Client: Which surface of the target does this nanobody cover?

Consultant: It covers several strands, an adjoining helix and nearby loops of the PTS transporter subunit EIIB from Tetragenococcus halophilus.

Client: Here is the target sequence: MAKDYKKLAKDIIEHIGGENNVAQLQYCMTRLRFYLKDESKADTKYLKSLSGIVTVMKASGQYQVVIGSDVGEVYEAIMSVSNINGEPTLNTNNEQNGQKSYLINLLI

And here is the starting nanobody: QVQLQESGGGLVQAGGSLRLSCAASGSIISDYMVTWYRQAPGKQREWVATMEIDGDLDYASSVEGRFTLSRDNAKNTVYLQMNSLKPEDTAVYYCNLANPYDYYWGQGTQVTVSS

Here is the predicted structure of the unmutated complex.
């Protein structure tokens, strides 16, 4: 059992430059996808060394923090300890209706 | 489809050297960020070194100056040259490939450094 997702979440927030540096946060099956206002404020070397993080990479205008299977728990911890906007456009799996999910996916 | 094979581990005395290989099949290794991790029994996995997609190299402070990354595109292989080995370098070493959408692990190769 991962034990302290809130500690990991706070550590991530601090080292991506603080919650005010985050325009939007999304996640997928394995990674947090941060849209940062200023990527130079992120301490990538620290985050790559952090227990609980597989790796960090920058791509497609995103600052990606790869967590693996615990990504959902880490995302929820981030939401619980910050005011970061978790814009549901990419985190909207729960917006899918099952029958018309094609249209919902296009909106996100 | 993408498969990774680590090799080059073994038993070596402290102060010795080993070269680990991470060979990829089913993809072109230079299209990925390549990262080495290591894990000793009962310990958390530790980041060791990264070759970014653009070729930039980055090392954990515990190995900087002793370990060197390189790539041979013709062999589709990334190498980790490990010099001045210490007993605390003893671990299973894992190669990870990542792009913005996928990541893959190898099975690991054991490195044992005797004092």
């Amino acid at each position: 059992m991962a034990k302290d997702y809130k500690k990991l979440a706070k550590d991530i927030i601090e080292h991506i430059g603080g919650e005010n540096n985050v325009a939007q946060l999304q996640y997928c099956m394995t990674r947090l996808r941060f849209y940062l206002k200023d990527e130079s404020k992120a301490d990538t070397k620290y985050l790559k060394s952090l227990s609980g993080i597989v790796t960090v990479m920058k791509a497609s205008g995103q600052y990606q923090v790869v967590i693996g299977s615990d990504v959902g728990e880490v995302y929820e911890a981030i939401m619980s300890v910050s005011n970061i906007n978790g814009e549901p456009t990419l985190n909207t799996n729960n917006e899918q209706n099952g029958q018309k999910s094609y249209l919902i996916n296009l909106l996100i | 489809q993408v498969q990774l094979q680590e090799s080059g581990g073994g038993l070596v005395q402290a102060g010795g050297s080993l070269r680990l290989s991470c060979a990829a099949s089913g993809s072109i290794i230079s299209d990925y960020m390549v990262t080495w991790y290591r894990q000793a029994p009962g310990k958390q996995r530790e980041w060791v070194a990264t070759m970014e997609i653009d070729g930039d190299l980055d090392y954990a402070s515990s190995v900087e100056g002793r370990f060197t990354l390189s790539r041979d595109n013709a062999k589709n292989t990334v190498y980790l040259q490990m010099n001045s080995l210490k007993p605390e370098d003893t671990a299973v070493y894992y190669c990870n490939l990542a792009n913005p959408y996928d990541y893959y692990w190898g099975q690991g190769t054991q490195v044992t450094v005797s004092s």

How should I read the results?

Consultant: All structures and binding effects are computed by a model, not measured. Numbering is sequential along each chain and follows no antibody scheme. Each step makes one or more replacements in the template, meaning the best binder so far.

Client: What does p.Asp102Phe do?

Consultant: Predicted binding is essentially unchanged, so the template stays. In the binder's CDR3, Asp102 only grazes target Arg31. The pose shifts with phenylalanine, but the ring makes no more of that contact than the acid does.

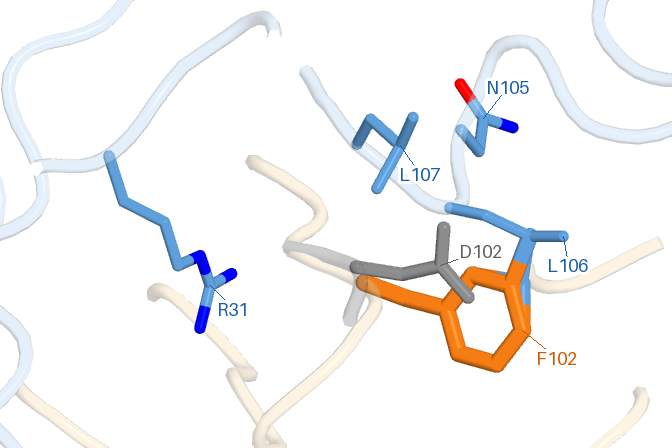
Close-up of p.Asp102Phe with the old binder laid onto the new pose, the old side chain gray, the new orange, and target Arg31, Asn105, Leu106 and Leu107 blue. Here and below, any dashes link polar atoms that lie close in one sampled model; some don't hold up in repeat predictions, and the text doesn't count them.

Client: And p.Asp58Phe/p.Pro100Arg?

Consultant: That brings a large predicted loss. In the template, CDR2 Asp58 forms a salt bridge with target Lys45, while CDR3 Pro100 rests on target Met57 and Ala59 and hydrogen-bonds through its backbone to target Arg31, Arg33 and Gln64. The variant has no reliable pose. Losing the bridge or placing a positive charge near the arginines could each be responsible.

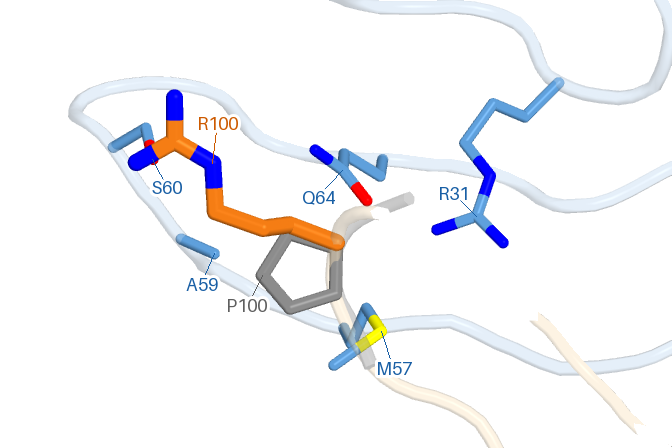
The p.Pro100Arg variant laid onto the earlier pose, near target Arg31, Met57 and Ala59.

Client: What about p.Met33Gln?

Consultant: It is predicted to improve binding and becomes the template. Met33 in CDR1 lies against target Thr55 and Met57. Glutamine keeps the Met57 contact and hydrogen-bonds to Thr55 and the backbone of target Val56. Binder Arg45 also gains a bond to the backbone of target Ile53. Glutamine probably suits this strand because it has a similar reach to methionine but ends in an amide that can pair with exposed polar groups.

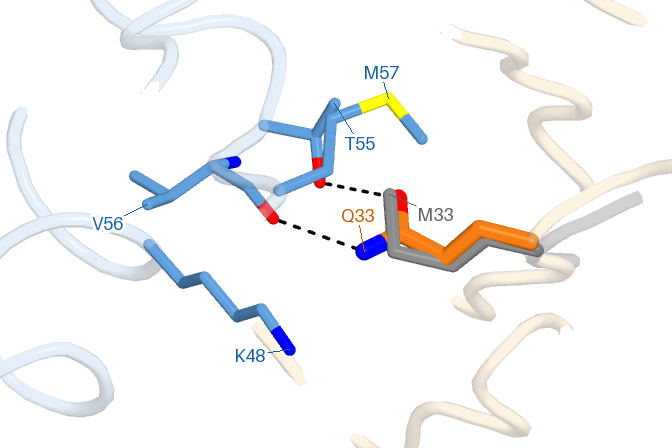
The p.Met33Gln replacement beside target Lys48, Thr55, Val56 and Met57.

Client: How does p.Gln33Ser/p.Asp102Trp fare?

Consultant: It is predicted to impair binding severely. Serine is probably too short for Gln33's bonds, and tryptophan adds bulk where the backbone of binder Asp102 now bonds to target Arg31. The variant cannot be placed with confidence, so both explanations are tentative.

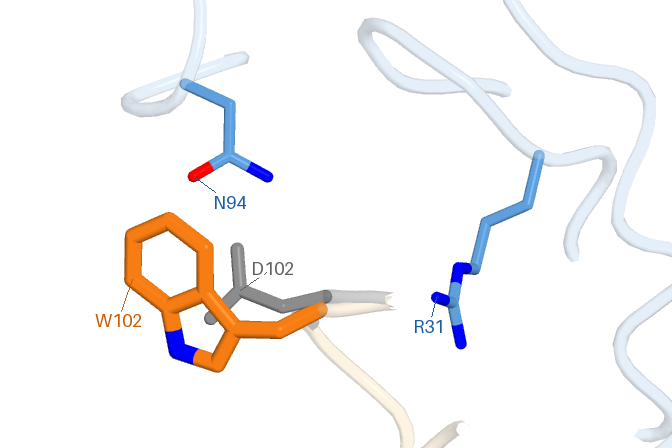
The p.Asp102Trp variant laid onto the earlier pose, with target Arg31 and Asn94.

Client: What comes of p.Ala98Val/p.Pro100Ile?

Consultant: A predicted loss. In CDR3, valine packs against target Thr55 and Met57, which alanine hardly reaches. However, isoleucine lacks proline's packing on target Met57 and Ala59 and its backbone bond to Arg31, keeping only the bond to Arg33. Binder Arg45 loses its bond too. Those costs seem to outweigh the new packing.

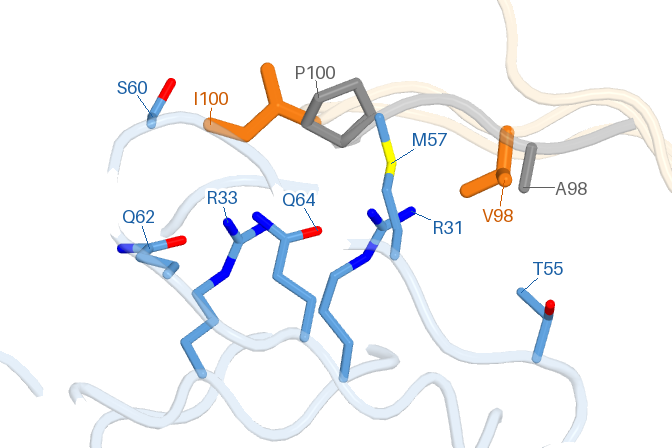
The p.Ala98Val/p.Pro100Ile pair with target Arg31, Arg33, Thr55 and Met57.

Client: And p.Thr35Ser?

Consultant: The prediction hardly moves, and the template keeps threonine. Either CDR1 residue just brushes target Thr55. Elsewhere, binder Thr50 gains packing against target Lys48, while binder Arg45 loses its bond to the target backbone.

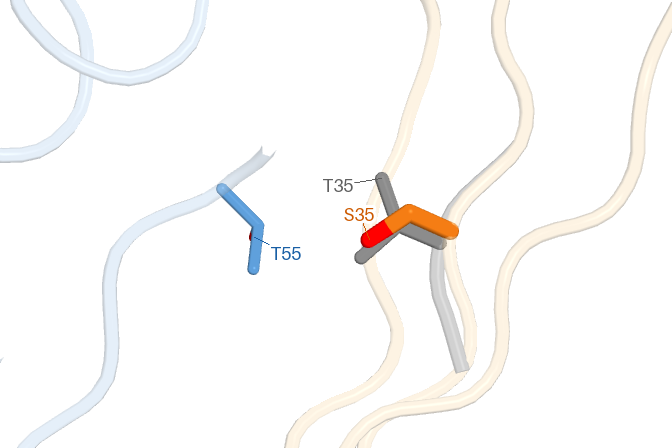
The p.Thr35Ser replacement beside target Thr55.

Client: What happens with p.Thr50Trp/p.Asp58Glu?

Consultant: This step gives a predicted gain, and both CDR2 replacements enter the template. Thr50 hydrogen-bonds to target Lys48, whereas tryptophan spreads over Thr44, Lys45 and Lys48 on the target helix. Lysine's long hydrocarbon stem can make a good surface for an aromatic ring. Glu58 preserves the salt bridge to Lys45.

Binder Glu52 loses its bridge to Lys48, but new hydrogen bonds join binder Thr35 to target Lys48, binder Tyr37 to target Thr55, and binder Trp47 to the backbone of target Lys45. The step cannot divide the credit between the two replacements.

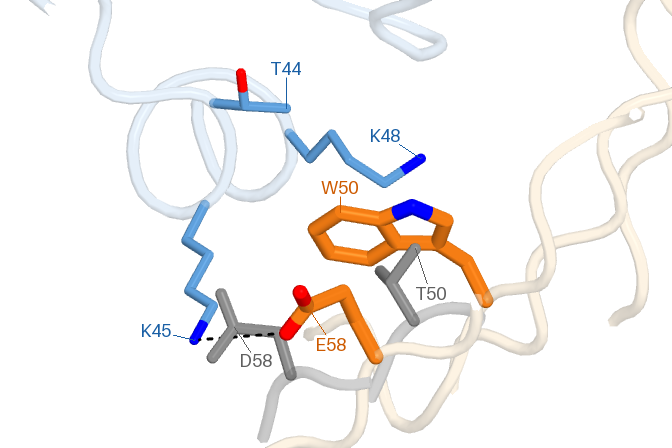
The p.Thr50Trp/p.Asp58Glu pair with target Thr44, Lys45 and Lys48.

Client: What about p.Pro100Ile/p.Tyr104Ile?

Consultant: The pair is predicted to impair binding. Ile100 only skims the patch where proline packs and makes backbone bonds, and binder Gln33 loses its packing on target Met57. Binder position 104 has no consistent target contact before or after, though an indirect effect on CDR3 is possible.

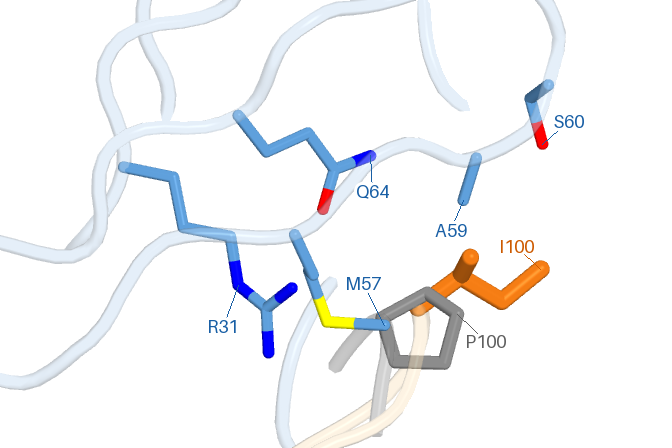
The p.Pro100Ile replacement near target Arg31, Met57 and Ala59.

Client: And p.Pro100Leu/p.Tyr101Arg?

Consultant: There is a predicted loss. Leucine retains the backbone bond to target Arg31 and the packing on Ala59, but not proline's contacts with Arg33 and Met57, although binder Ala98 now meets Met57. Binder position 101 stays marginal with either residue. Proline's ring restricts the backbone, so it may hold a loop shape that leucine cannot.

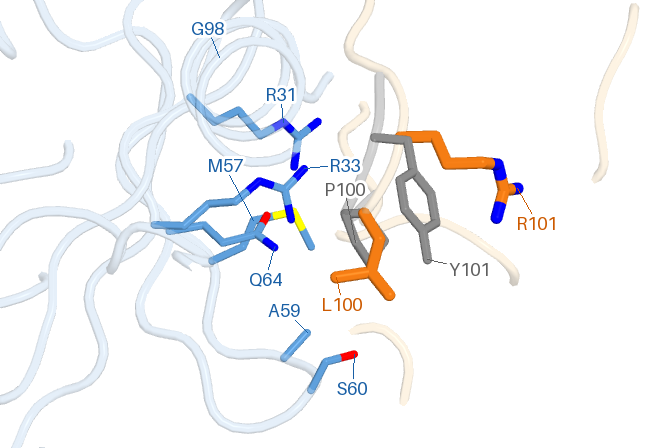
The p.Pro100Leu/p.Tyr101Arg pair with target Arg31, Arg33, Met57 and Ala59.

Client: How does p.Tyr103Val/p.Tyr104His turn out?

Consultant: The predicted loss is large. Tyr103 in CDR3 lies on target Thr30, Val54 and Val66, while valine merely grazes target Arg31. The pose shifts and binder Trp105 leaves Val54, though binder Glu58 adds packing on target Lys45. Position 104 still makes no lasting contact. The mostly nonpolar patch probably needs a large side chain, but the replacements are not separated.

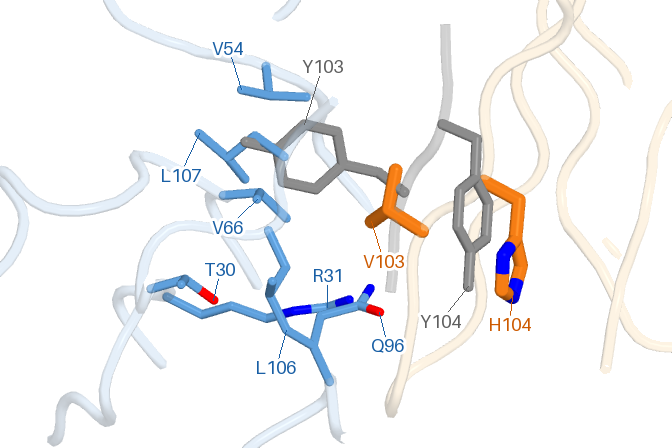
The p.Tyr103Val/p.Tyr104His pair with target Thr30, Arg31, Val54 and Val66.

Client: What does p.Asn99Tyr/p.Tyr104Val do?

Consultant: It is predicted to impair binding greatly. In CDR3, Tyr99 trades asparagine's backbone bond to target Arg31 for packing on target Met57 and Ala59 and a bond to Ser60. Binder Pro100 loses its packing on Met57, and binder Tyr37 and Arg45 lose hydrogen bonds. The ring may be competing for proline's site, although Val104, no more engaged than the tyrosine it replaces, could matter indirectly.

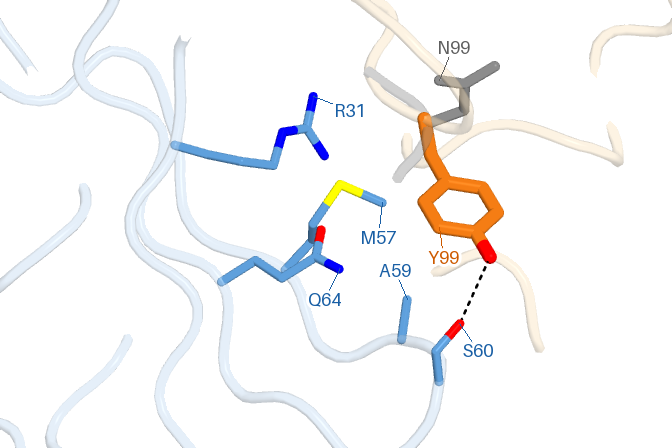
The p.Asn99Tyr replacement with target Arg31, Met57, Ala59 and Ser60.

Client: And p.Trp50Thr/p.Asn99Asp?

Consultant: This step shows a predicted loss. Binder Thr50 and Glu52 recover their polar contacts with target Lys48, but the tryptophan packing disappears, along with the accompanying bonds from binder Thr35, Tyr37 and Trp47. Asp99 keeps the backbone bond to target Arg31, so the contacts suggest position 50 as the likelier cause.

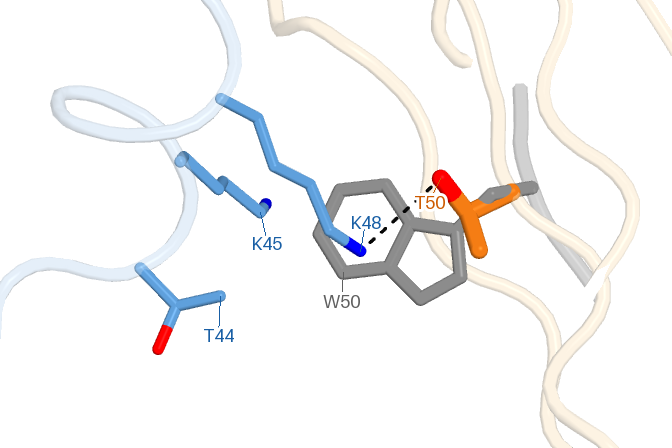
The p.Trp50Thr replacement beside target Thr44, Lys45 and Lys48.

Client: What about p.Trp50Glu?

Consultant: A large predicted loss follows. Glutamate packs against target Lys48 and forms a salt bridge with it, but leaves target Thr44 and Lys45, and the same bonds from binder Thr35, Tyr37 and Trp47 vanish. This step isolates position 50, and suggests that broad coverage of the helix is worth more there than a matching charge.

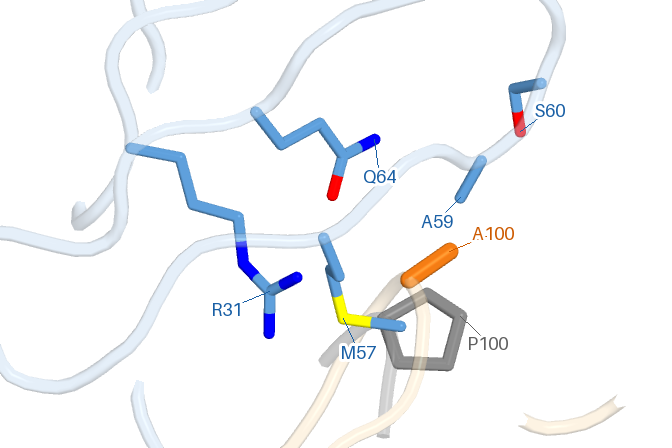
The p.Pro100Ala replacement near target Arg31, Met57 and Ala59.

Client: Where does p.Asn96Gly/p.Pro100Ala fit in?

Consultant: It gives a large predicted loss, and comes just before p.Trp50Glu, on the same template. Ala100 keeps the backbone bonds to target Arg31 and Arg33 but loses proline's packing on Met57 and Ala59. Gly96 gives up asparagine's faint contact with target Val54 and Thr55. The pose shifts, and binder Tyr37 loses its bond to Thr55. Both replacements add backbone freedom, which may loosen CDR3.

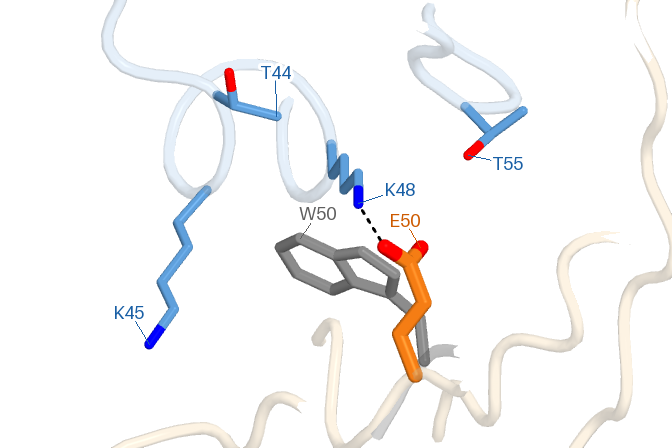
The p.Trp50Glu replacement with target Thr44, Lys45, Lys48 and Thr55.

Client: How does p.Asp102Leu/p.Tyr103Glu fare?

Consultant: It is predicted to impair binding sharply, and no dependable pose emerges. In the template, Asp102 bonds through its backbone to target Arg31, and Tyr103 covers target Thr30, Val54 and Val66. Removing an acid beside an arginine and putting one on a nonpolar patch are both plausible costs.

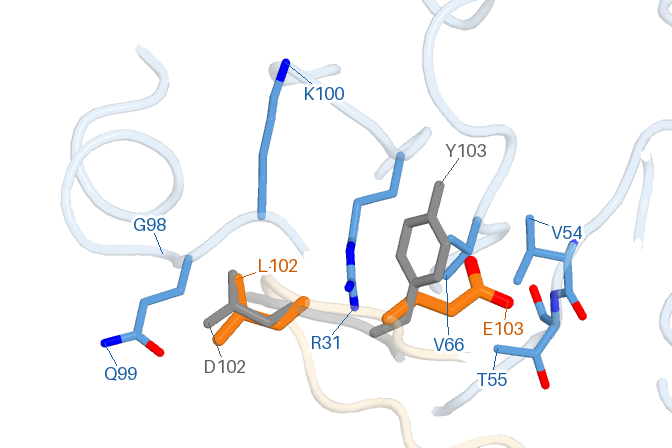
The p.Asp102Leu/p.Tyr103Glu variant laid onto the earlier pose, with target Arg31, Val54 and Val66.

Client: And p.Thr35Val/p.Asn99Asp?

Consultant: Together they are predicted to improve binding, and both join the template. Valine gives up threonine's hydrogen bond to target Lys48 and only brushes Lys48 and Thr55. Asp99 keeps the backbone bond to target Arg31, and binder Pro100 loses its packing on target Met57. These contacts do not explain the gain. Extra negative charge near the target arginines may help, but neither replacement is tested alone.

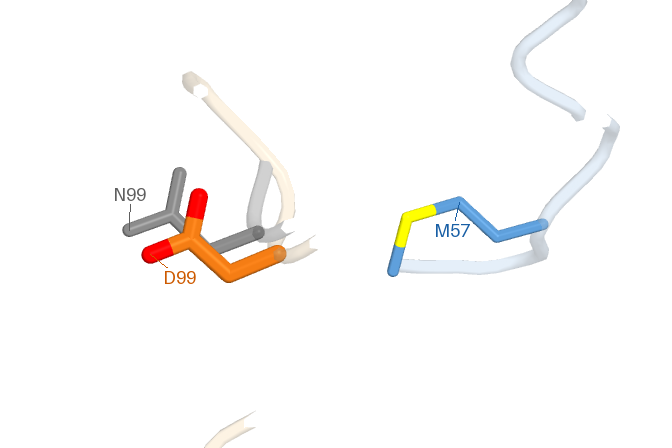
The p.Asn99Asp replacement with target Met57.

Client: What comes of p.Tyr101Gly/p.Asp102Phe?

Consultant: A heavy predicted loss. Binder Tyr101 only skirts target Arg31, Arg33 and Ser60, while the backbone of Asp102 bonds to Arg31. The variant's placement is uncertain. Phenylalanine alone is tolerated in the starting design, so glycine's flexibility may be to blame, or this template may depend more on Asp102.

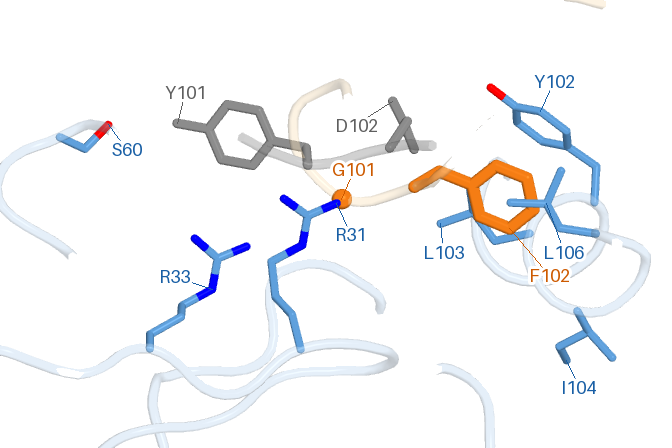
The p.Tyr101Gly/p.Asp102Phe variant laid onto the earlier pose, with target Arg31, Arg33 and Ser60.

Client: What about p.Pro100Lys/p.Asp102Met?

Consultant: The predicted loss is again large, with no trustworthy pose. Both original residues bond through their backbones to target Arg31, and proline also engages target Arg33 and Ala59. Adding a positive charge while removing an acid probably suits this basic patch poorly, and proline's rigidity goes too.

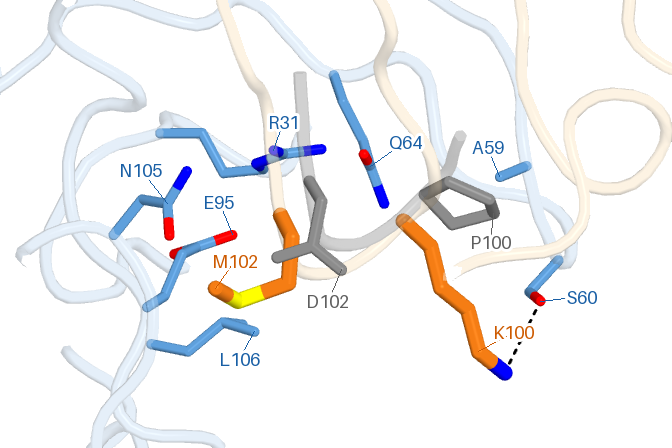
The p.Pro100Lys/p.Asp102Met pair with target Arg31, Ala59, Ser60 and Gln64.

Client: And p.Asp99Thr?

Consultant: It is predicted to impair binding, so aspartate stays. The backbone bond to target Arg31 survives, and binder Val35 gains packing on target Lys48, so the contacts leave the loss unexplained. Longer-range attraction between aspartate and the target arginines is a reasonable inference.

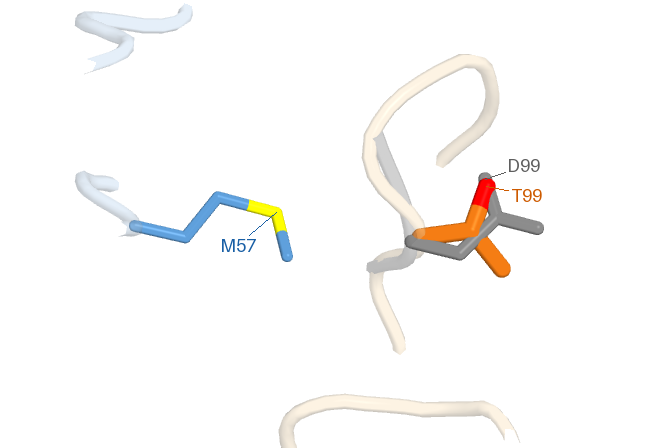
The p.Asp99Thr replacement with target Met57.

Client: Which design comes out best overall?

Consultant: The one carrying p.Met33Gln/p.Thr35Val/p.Thr50Trp/p.Asp58Glu/p.Asn99Asp. It shows a large predicted gain over the start, and its interface is modelled with confidence.

Its sequence is: QVQLQESGGGLVQAGGSLRLSCAASGSIISDYQVVWYRQAPGKQREWVAWMEIDGDLEYASSVEGRFTLSRDNAKNTVYLQMNSLKPEDTAVYYCNLADPYDYYWGQGTQVTVSS

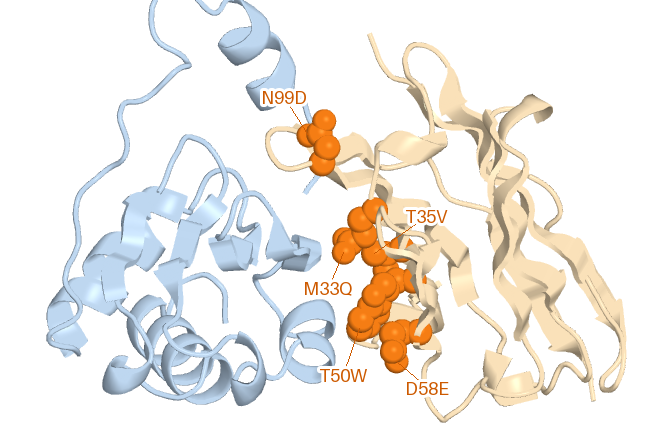
The whole final complex, with the target pale blue, the binder pale orange and the side chains that differ from the start as orange spheres.

Client: So what does this target want from a binder?

Consultant: At the target helix, the predictions favor broad aromatic packing from binder Trp50 and Trp47, with an acid at binder position 58 to meet target Lys45. Along the strand, they favor a long polar side chain, binder Gln33, bonding to target Thr55 and the Val56 backbone. Framework Tyr37 and Gln44 add hydrogen bonds, while binder Tyr103 and Trp105 cover the nonpolar patch around target Val54. Binder Val35 is supported only as part of a pair.

Near target Arg31 and Arg33, they favor a CDR3 that bonds through its backbone, with Pro100 and aspartates at 99 and, less certainly, 102. Every variant lacking that proline shows a predicted loss, although each carries a second replacement.

The predictions argue against smaller or acidic residues in place of the rings at binder positions 50 and 103, and, from paired replacements, against positive charge at 100 or glycine at 96 or 101. They also caution against judging a replacement by one new salt bridge or packing contact, since the rest of the interface can lose more than that contact adds.